# Editing a minibinder against a bacterial DUF2958 domain-containing protein

The target is a bacterial DUF2958 domain-containing protein: MKLLSDEQAEKLPPLYATENIATKDKIVKIKFFTPDSNWTWYAVEYDKNEKIFFGFVNGHYPEWGYFSLEELEQIKGPLGLHIERDIHFKEQPFGQIKELQ

The starting minibinder is: GEEELRARIRELDARIDALLDEIRRRFPGRYESLFQIFSAERAAYAAQGDLAALVGYLEQAEFFWALSIEMLARKVRAYRERGGTGTVDDALNS

Folding the sequences together gives this model.
């Protein structure tokens, strides 16, 4: 499965576009996850040229930061499974994401 | 075979050690408690004697540590690109 379609890329605001929006109100547009581990990525912003997201990463330590589309595409979990996009995830404010509460 | 698994473990250990050293040097103070958790988890896997399981764990650990370095580096880079002149710690807390 393609992690990021051109259509999805166009809908993400560029890096820093949400810097003045409170964390709980930032719209998470896309969720990626490890099917064979417990890491998740919640993307808010995207730079089409550098292929860098800004968002929330919930792995060993929950933190906001920047992560690469190309790195996500290369990741294989402990059972050799690639990262997937959660096709059931509907965009929503960060503060309303129930699995993070 | 067993010899190949042990060689892989030595290779992964060396790569992970280098990644942890890089974090300590470039981002002092970050992930200190996680280094201890990693050490304990590795010891637990090693004690089980299942070399394939230890390889799998170490491959995931190597990926995690490499990803963590890139995330920290990008956060500092973003801070500097936006005109930040503080320390690395200031950048990581921005």
């Amino acid at each position: 499965m393609k992690l990021l379609s051109d259509e999805q890329a166009e809908k993400l605001p560029p890096l820093y576009a949400t810097e003045n929006i409170a964390t709980k109100d930032k719209i998470v547009k896309i969720k990626f996850f490890t099917p064979d581990s417990n890491w998740t990525w919640y993307a808010v912003e995207y730079d089409k040229n550098e292929k860098i997201f800004f968002g929330f990463v919930n792995g060993h330590y929950p933190e906001w930061g920047y992560f690469s589309l190309e790195e996500l595409e290369q990741i294989k979990g402990p059972l050799g499974l690639h990262i997937e996009r959660d096709i059931h995830f509907k965009e929503q404010p960060f503060g309303q994401i129930k699995e993070l509460q | 075979g067993e010899e190949e698994l042990r060689a892989r473990i030595r290779e992964l250990d060396a790569r992970i050690d280098a990644l942890l050293d890089e974090i300590r040097r470039r981002f002092p103070g970050r992930y200190e408690s996680l280094f201890q958790i990693f050490s304990a988890e590795r010891a637990a896997y090693a004690a089980q004697g299942d070399l394939a399981a230890l390889v799998g764990y170490l491959e995931q650990a190597e990926f995690f540590w490499a990803l963590s370095i890139e995330m920290l580096a990008r956060k500092v880079r973003a801070y500097r690109e936006r005109g930040g002149t503080g320390t690395v710690d200031d950048a990581l807390n921005s």

All structures and binding outcomes here are computational predictions, and none has been measured.

1. The first edit is p.Ser68Tyr, in binder helix 3, where serine makes no consistent contact with the target. Binding rises sharply, per the model. Tyr68 only grazes target Tyr61 and Glu63, but the binder shifts, and along helix 2, Arg30 forms a salt bridge with target Glu63, Ser33 meets target Tyr61 and Ile37 meets target His60. Some contacts go, including the hydrogen bond from binder Tyr31 to target Glu63. The gain may owe more to this reseating than to the ring's own contacts. This variant becomes the template, the best design so far and the basis for further edits.

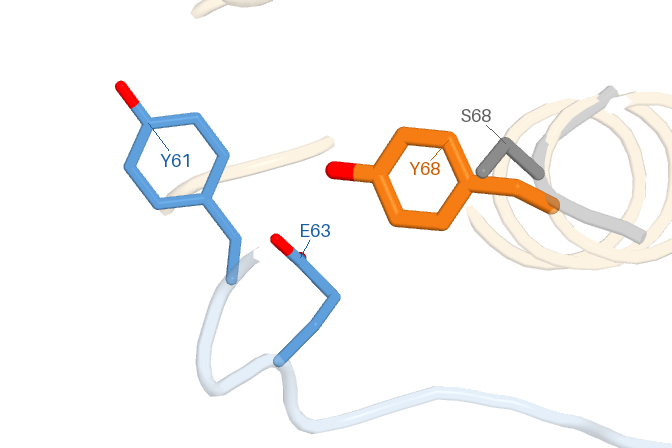
Close-up of p.Ser68Tyr with target Tyr61 and Glu63, showing the old side chain in gray, the new one in orange and target residues in blue. Throughout, dashed lines are the polar contacts of just the one model drawn; a bond that most other predictions lack is treated as absent in the text.

2. In helix 3, p.Leu67Arg replaces a leucine that rests against target Glu71. From what the model says, the edit likely diminishes binding severely. No reliable placement of the binder emerges, so there are no new contacts to interpret. One possibility is that a charged group fits poorly so near the hydrophobic target residues Trp41 and Ile75. The template keeps Leu67.

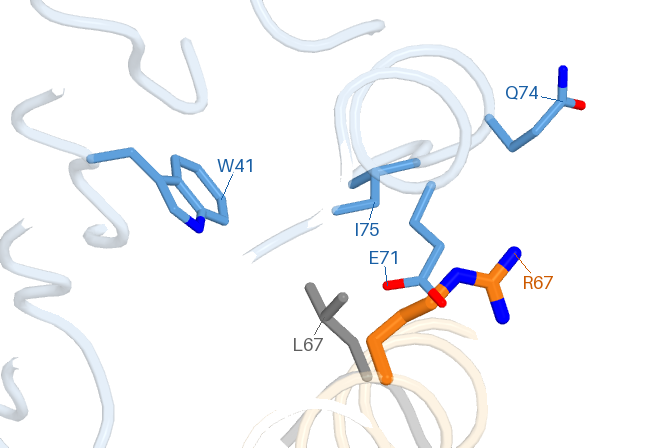
The p.Leu67Arg variant laid onto the template's pose, with target Trp41, Glu71, Gln74 and Ile75.

3. The edit p.Glu70Arg reverses the charge of a helix 3 residue that only brushes target Glu71. Against the target, this variant is predicted to perform better than the template. Arg70 lies against that glutamate and forms a salt bridge with it, while binder Gln60 loses touch with target Gly77. Turning an acid beside an acid into an attractive pair probably accounts for the gain. Arg70 is carried forward.

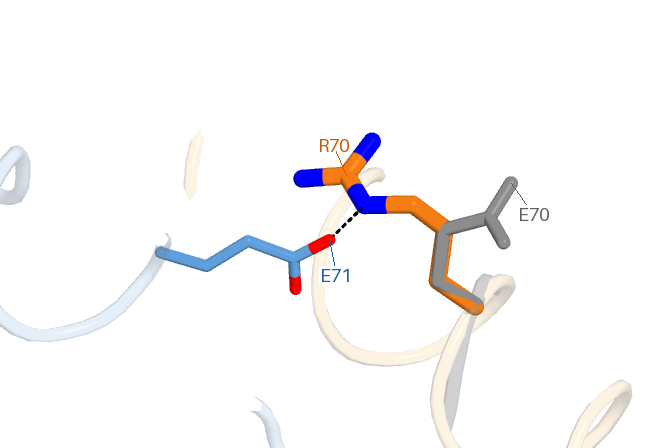
The p.Glu70Arg edit beside target Glu71.

4. With p.Lys75Asp, helix 3 exchanges a lysine that forms a salt bridge with target Glu63, hydrogen-bonds to the backbone of target Trp64 and leans on target Tyr66. In simulations of the complex, the variant is predicted to bind far less favorably than the template. Asp75 finds a hydrogen bond to the backbone of Tyr66, but puts negative charge next to Glu63, and binder Met71 and Leu72 lose some packing. Repulsion likely compounds the loss of the lysine's bonds. Lys75 stays.

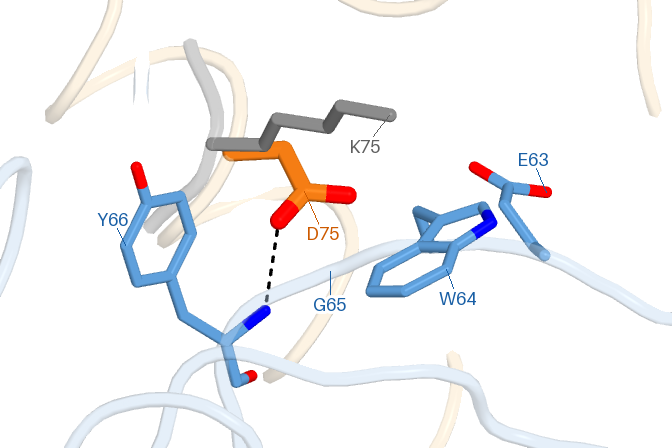
The p.Lys75Asp edit with target Glu63, Trp64, Gly65 and Tyr66.

5. Next door, p.Arg74Ala trims an arginine that lies across target Ile52 and Tyr66 and pairs with target Glu71. Modelled binding drops steeply. Ala74 retains only the Tyr66 contact, and the binder moves: its Phe63 reaches target Thr34 and Trp39, while its Arg30 lets go of target Tyr61 and Glu63. The arginine seems to hold the binder in place through both its long stem and its charged tip, and it remains in the template.

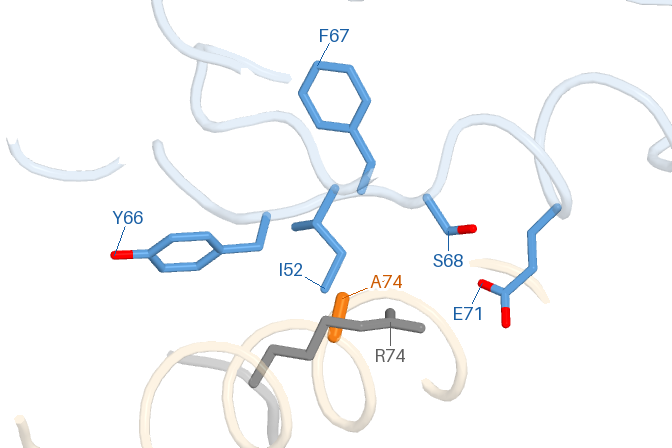
The p.Arg74Ala edit with target Ile52, Tyr66, Phe67, Ser68 and Glu71.

6. Over in helix 2, p.Glu41Gln neutralizes a glutamate that hydrogen-bonds to target His60. The model suggests this has essentially no effect on binding. Gln41 makes only glancing contact with the histidine, which implies that the hydrogen bond contributes little, as is common where water can compete for both partners. The template is unchanged.

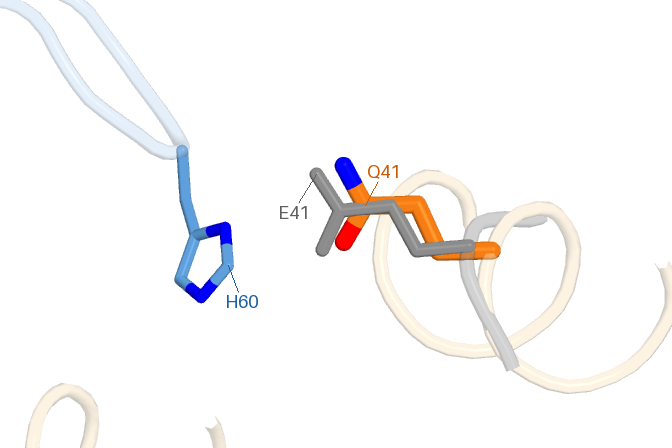
The p.Glu41Gln edit beside target His60.

7. Also in helix 2, p.Arg30Phe puts an aromatic ring in place of an arginine that touches target Tyr61 and forms a salt bridge with target Glu63. The variant is predicted to perform worse than the template. Phe30 sits against both target residues but has no charge to offer, and binder Leu72 loses its contact with Glu63. Packing alone apparently cannot replace the ion pair, and Arg30 is retained.

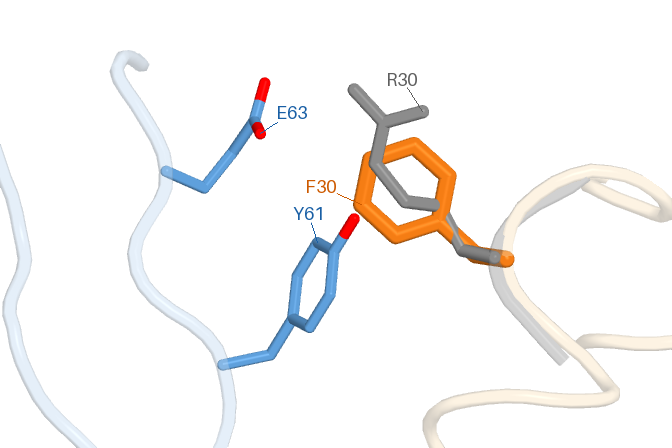
The p.Arg30Phe edit with target Tyr61 and Glu63.

8. The edit p.Gln60Ser shortens a helix 3 side chain that hydrogen-bonds to target Ser37 and rests on target Pro78. In the simulated complex, this variant is predicted to bind more favorably than the template. Ser60 gives up the Ser37 bond and nestles against both Gly77 and Pro78 of the target. A small residue may let the helix lie closer to this loop, where glycine leaves the backbone accessible. Ser60 joins the template.

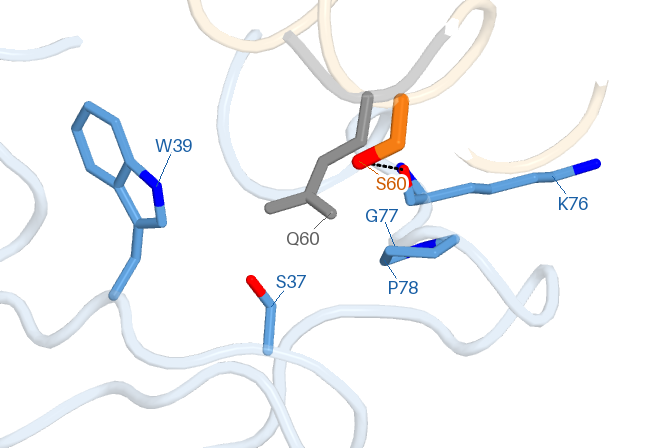
The p.Gln60Ser edit with target Ser37, Trp39, Lys76, Gly77 and Pro78.

9. One helical turn along, p.Phe64His changes a ring that sits among target Thr34, Trp39, Trp41 and Ile75. Binding to the target drops, per the model. His64 keeps Trp39 and Ile75 but misses Thr34 and Trp41. Elsewhere, binder Leu67 gains contact with target Glu71, and binder Tyr68 loses a hydrogen bond that it makes to target Glu63 in the template. The smaller, more polar ring probably fills this largely hydrophobic patch less well. Phe64 stays.

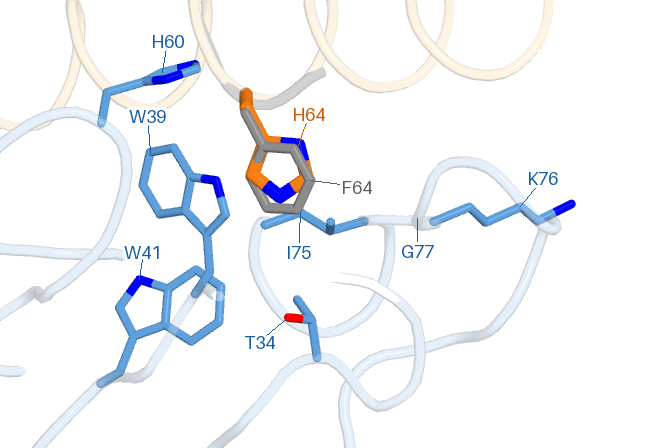
The p.Phe64His edit among target residues including Thr34, Trp39, Trp41 and Ile75.

10. Earlier in helix 3, p.Gly56Val adds a branched side chain where glycine only skims target Pro78. According to the model, this likely diminishes binding. Val56 does settle against the proline, so the contacts do not explain the result. Valine may crowd the target loop, though that is only a guess. The template keeps Gly56.

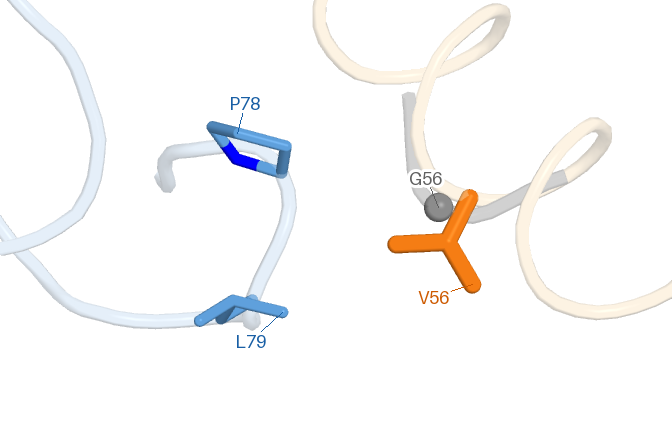
The p.Gly56Val edit with target Pro78 and Leu79.

11. The edit p.Arg30Lys exchanges one basic residue for another in helix 2, where arginine lies on target Tyr61 and pairs with target Glu63. In the predictions, the variant performs worse than the template. Lys30 preserves the salt bridge but not the Tyr61 contact. Binder Tyr68 also loses its hydrogen bond to Glu63, and binder Lys75 its packing against target Trp64. Together with the phenylalanine result, this suggests that the position needs both charge and packing, which arginine's flat, charged end can supply. Arg30 remains.

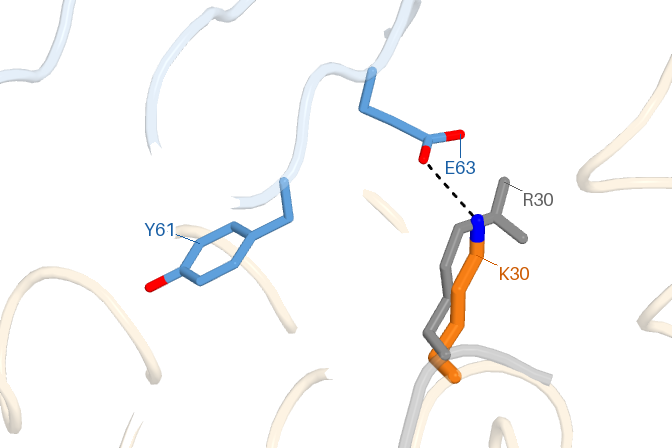
The p.Arg30Lys edit with target Tyr61 and Glu63.

12. In helix 1, p.Arg26Glu flips the charge of a residue with no lasting target contact. The variant is computed to bind about as favorably as the template. Glu26 does not engage the target either, so its charge is presumably too far away to matter. The edit is not carried forward.

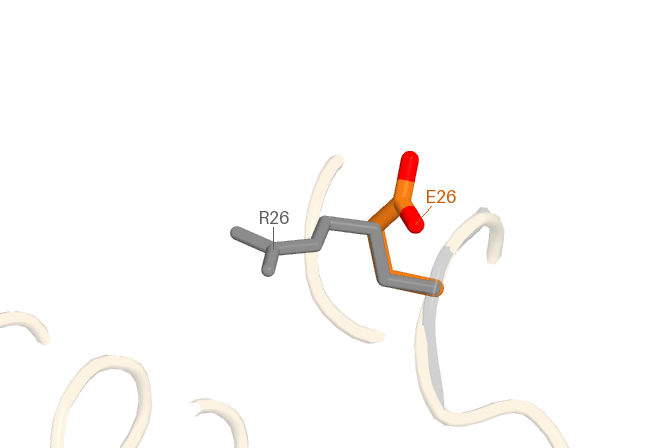
The p.Arg26Glu edit, with no target residue near enough to be drawn.

13. Toward the end of helix 3, p.Ala78Ile enlarges an alanine that touches target Tyr66. Predicted binding holds steady. Ile78 reaches target Tyr16 as well as Tyr66, and binder Arg74 gains a hydrogen bond to the backbone of Tyr66. There appears to be room for a larger residue, although it is unclear why the added contacts bring no benefit. The template keeps Ala78.

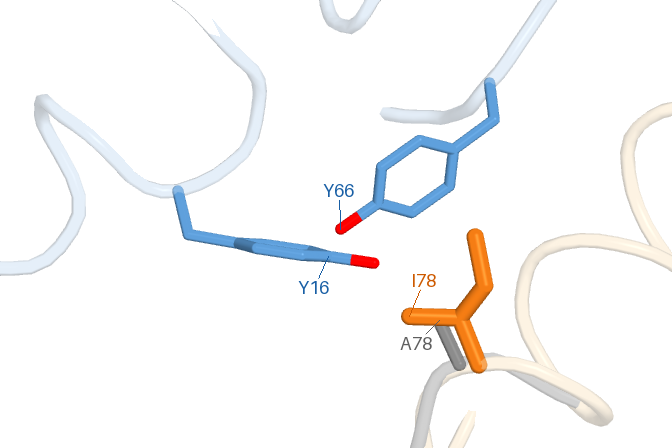
The p.Ala78Ile edit with target Tyr16 and Tyr66.

14. The edit p.Phe63Trp installs a bigger ring in helix 3, where phenylalanine leans on target Ile75. From what the model says, it likely leaves binding about where it is. Trp63 leans on the same isoleucine and picks up nothing else, so the extra aromatic surface seems to go unused. The edit is set aside.

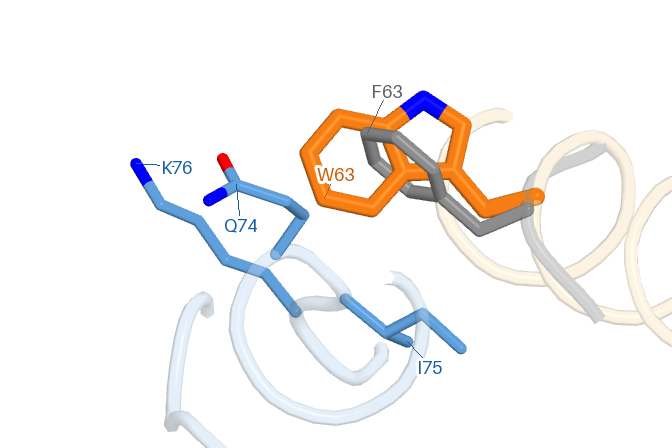
The p.Phe63Trp edit with target Gln74, Ile75 and Lys76.

15. With p.Lys75Leu, a hydrophobic residue replaces the helix 3 lysine that pairs with target Glu63, hydrogen-bonds to the backbone of target Trp64 and lies along Trp64 and Tyr66. The variant is expected to perform worse than the template. Leu75 holds on to Tyr66 alone. The penalty is smaller than with aspartate, which fits the idea that losing the lysine's interactions is costly and adding repulsion is costlier still. Lys75 is retained.

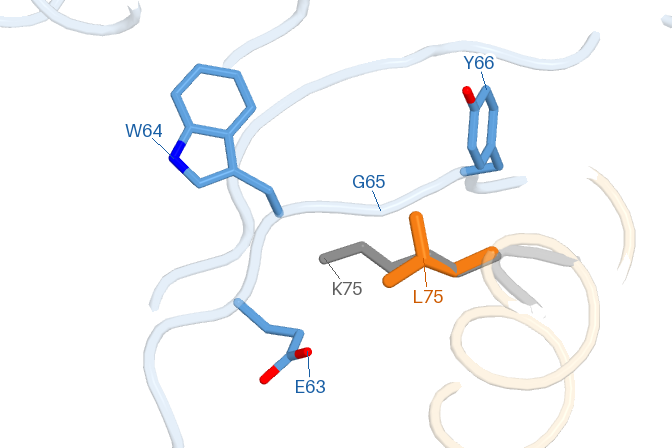
The p.Lys75Leu edit with target Glu63, Trp64, Gly65 and Tyr66.

16. The edit p.Phe63Gln puts a polar, flexible side chain in place of the helix 3 ring that rests on target Ile75. In simulations of the complex, this variant is predicted to bind more favorably than the template. Gln63 maintains the Ile75 contact and adds a hydrogen bond to the backbone of target Lys76. Neither phenylalanine nor tryptophan makes that bond here, so it is the likely source of the gain. Gln63 enters the template.

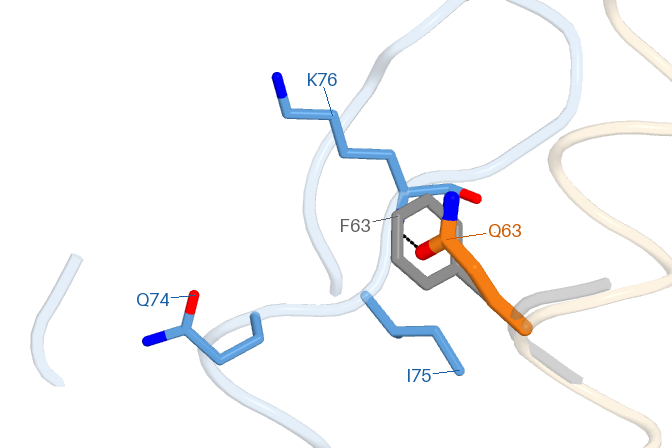
The p.Phe63Gln edit with target Gln74, Ile75 and Lys76.

17. On the template that now carries Gln63, p.Ala78Ile again replaces the helix 3 alanine touching target Tyr66. Binding holds steady, per the model. As before, Ile78 adds target Tyr16 and binder Arg74 bonds to the backbone of Tyr66. This time binder Trp65 also meets target His60, while binder Lys75 loses its salt bridge with target Glu63. Gains and losses may cancel, but the two neutral results more simply suggest that extra bulk here matters little. Ala78 stays.

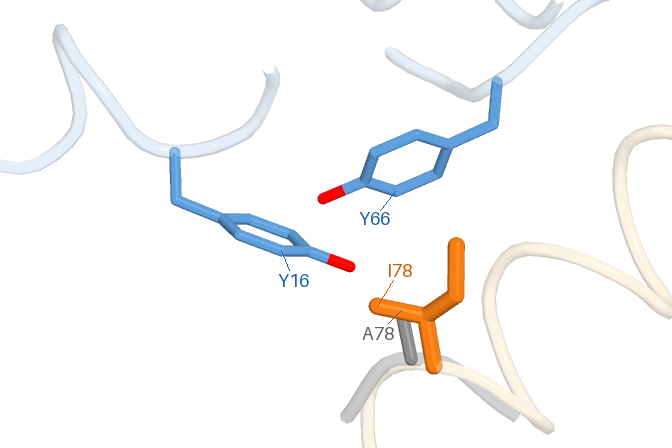
The p.Ala78Ile edit beside target Tyr16 and Tyr66.

18. In helix 2, p.Leu34Ala cuts back a leucine that sits against target Tyr61. The model indicates that this likely has no real effect on binding. Ala34 makes no regular contact with the target, while binder Trp65 comes up against target His60. The leucine's contact may be peripheral, or the new one may compensate for it. The template keeps Leu34.

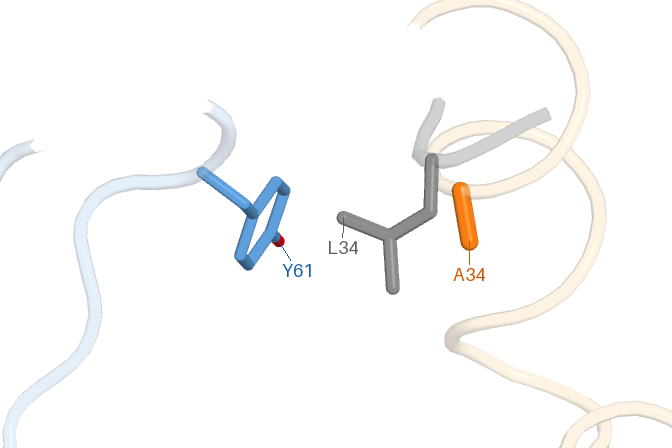
The p.Leu34Ala edit beside target Tyr61.

19. The edit p.Ile37Val slightly shortens a helix 2 side chain resting on target His60. The variant is predicted to perform on par with the template. Val37 still reaches the histidine, as binder Leu34 and Trp65 now do, although binder Glu41 loses its hydrogen bond to it. Binder Leu67 also touches target Glu71. The packing around His60 seems able to rearrange at little cost. Ile37 remains.

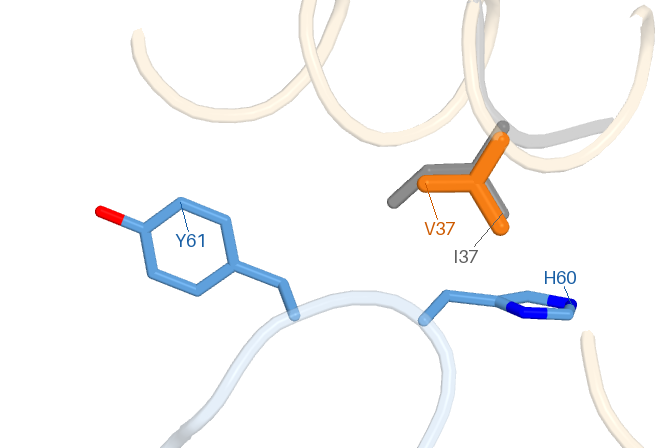
The p.Ile37Val edit with target His60 and Tyr61.

The best design overall is variant 16, which combines p.Ser68Tyr, p.Glu70Arg, p.Gln60Ser and p.Phe63Gln. Its interface is modelled with confidence, and it is predicted to bind far better than the starting design.

Its sequence is: GEEELRARIRELDARIDALLDEIRRRFPGRYESLFQIFSAERAAYAAQGDLAALVGYLESAEQFWALYIRMLARKVRAYRERGGTGTVDDALNS

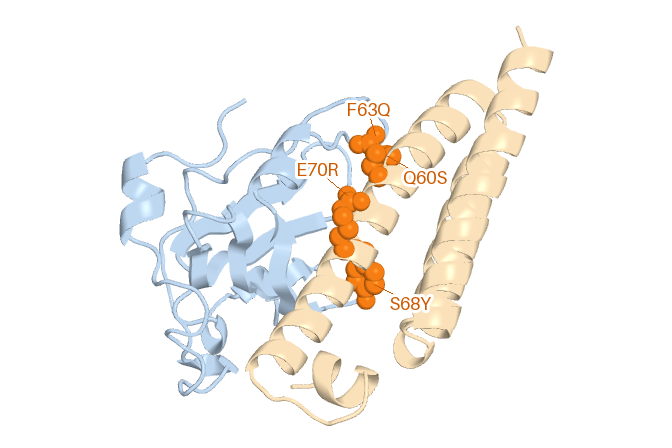
The whole final complex, with the target in pale blue, the binder in pale orange and the side chains that differ from the start as orange spheres.

Against this target, the predictions favor long, positively charged side chains facing Glu63 and Glu71. Binder Arg30 and Lys75 pair with the first, and binder Arg70 and Arg74 with the second. These residues also pack against the target, and at position 30 neither charge nor packing alone matches arginine. Binder Arg82 forms a further salt bridge with target Glu19, though no variant tests its value.

Hydrophobic residues on helix 3 form the middle of the modelled interface. The predictions favor phenylalanine at binder position 64, against target Trp39, Trp41 and Ile75, and leucine at 67, with the untested Met71 covering target Val57, Gly65 and Tyr66. Tyrosine is strongly preferred to serine at binder position 68, perhaps because of how it seats helix 2. Beside the target loop from Lys76 to Pro78, the preference is for glycine at binder position 56, a small serine at 60 and glutamine at 63, the last two hydrogen-bonding to the target backbone in the final design.

The changes most worth avoiding, by these predictions, are an acid at binder position 75, arginine at 67 and truncation of Arg74. Leucine at 75, histidine at 64 and valine at 56 carry smaller but clear penalties. Binder positions 26, 34, 37, 41 and 78 tolerate the substitutions tried, with little predicted gain or loss.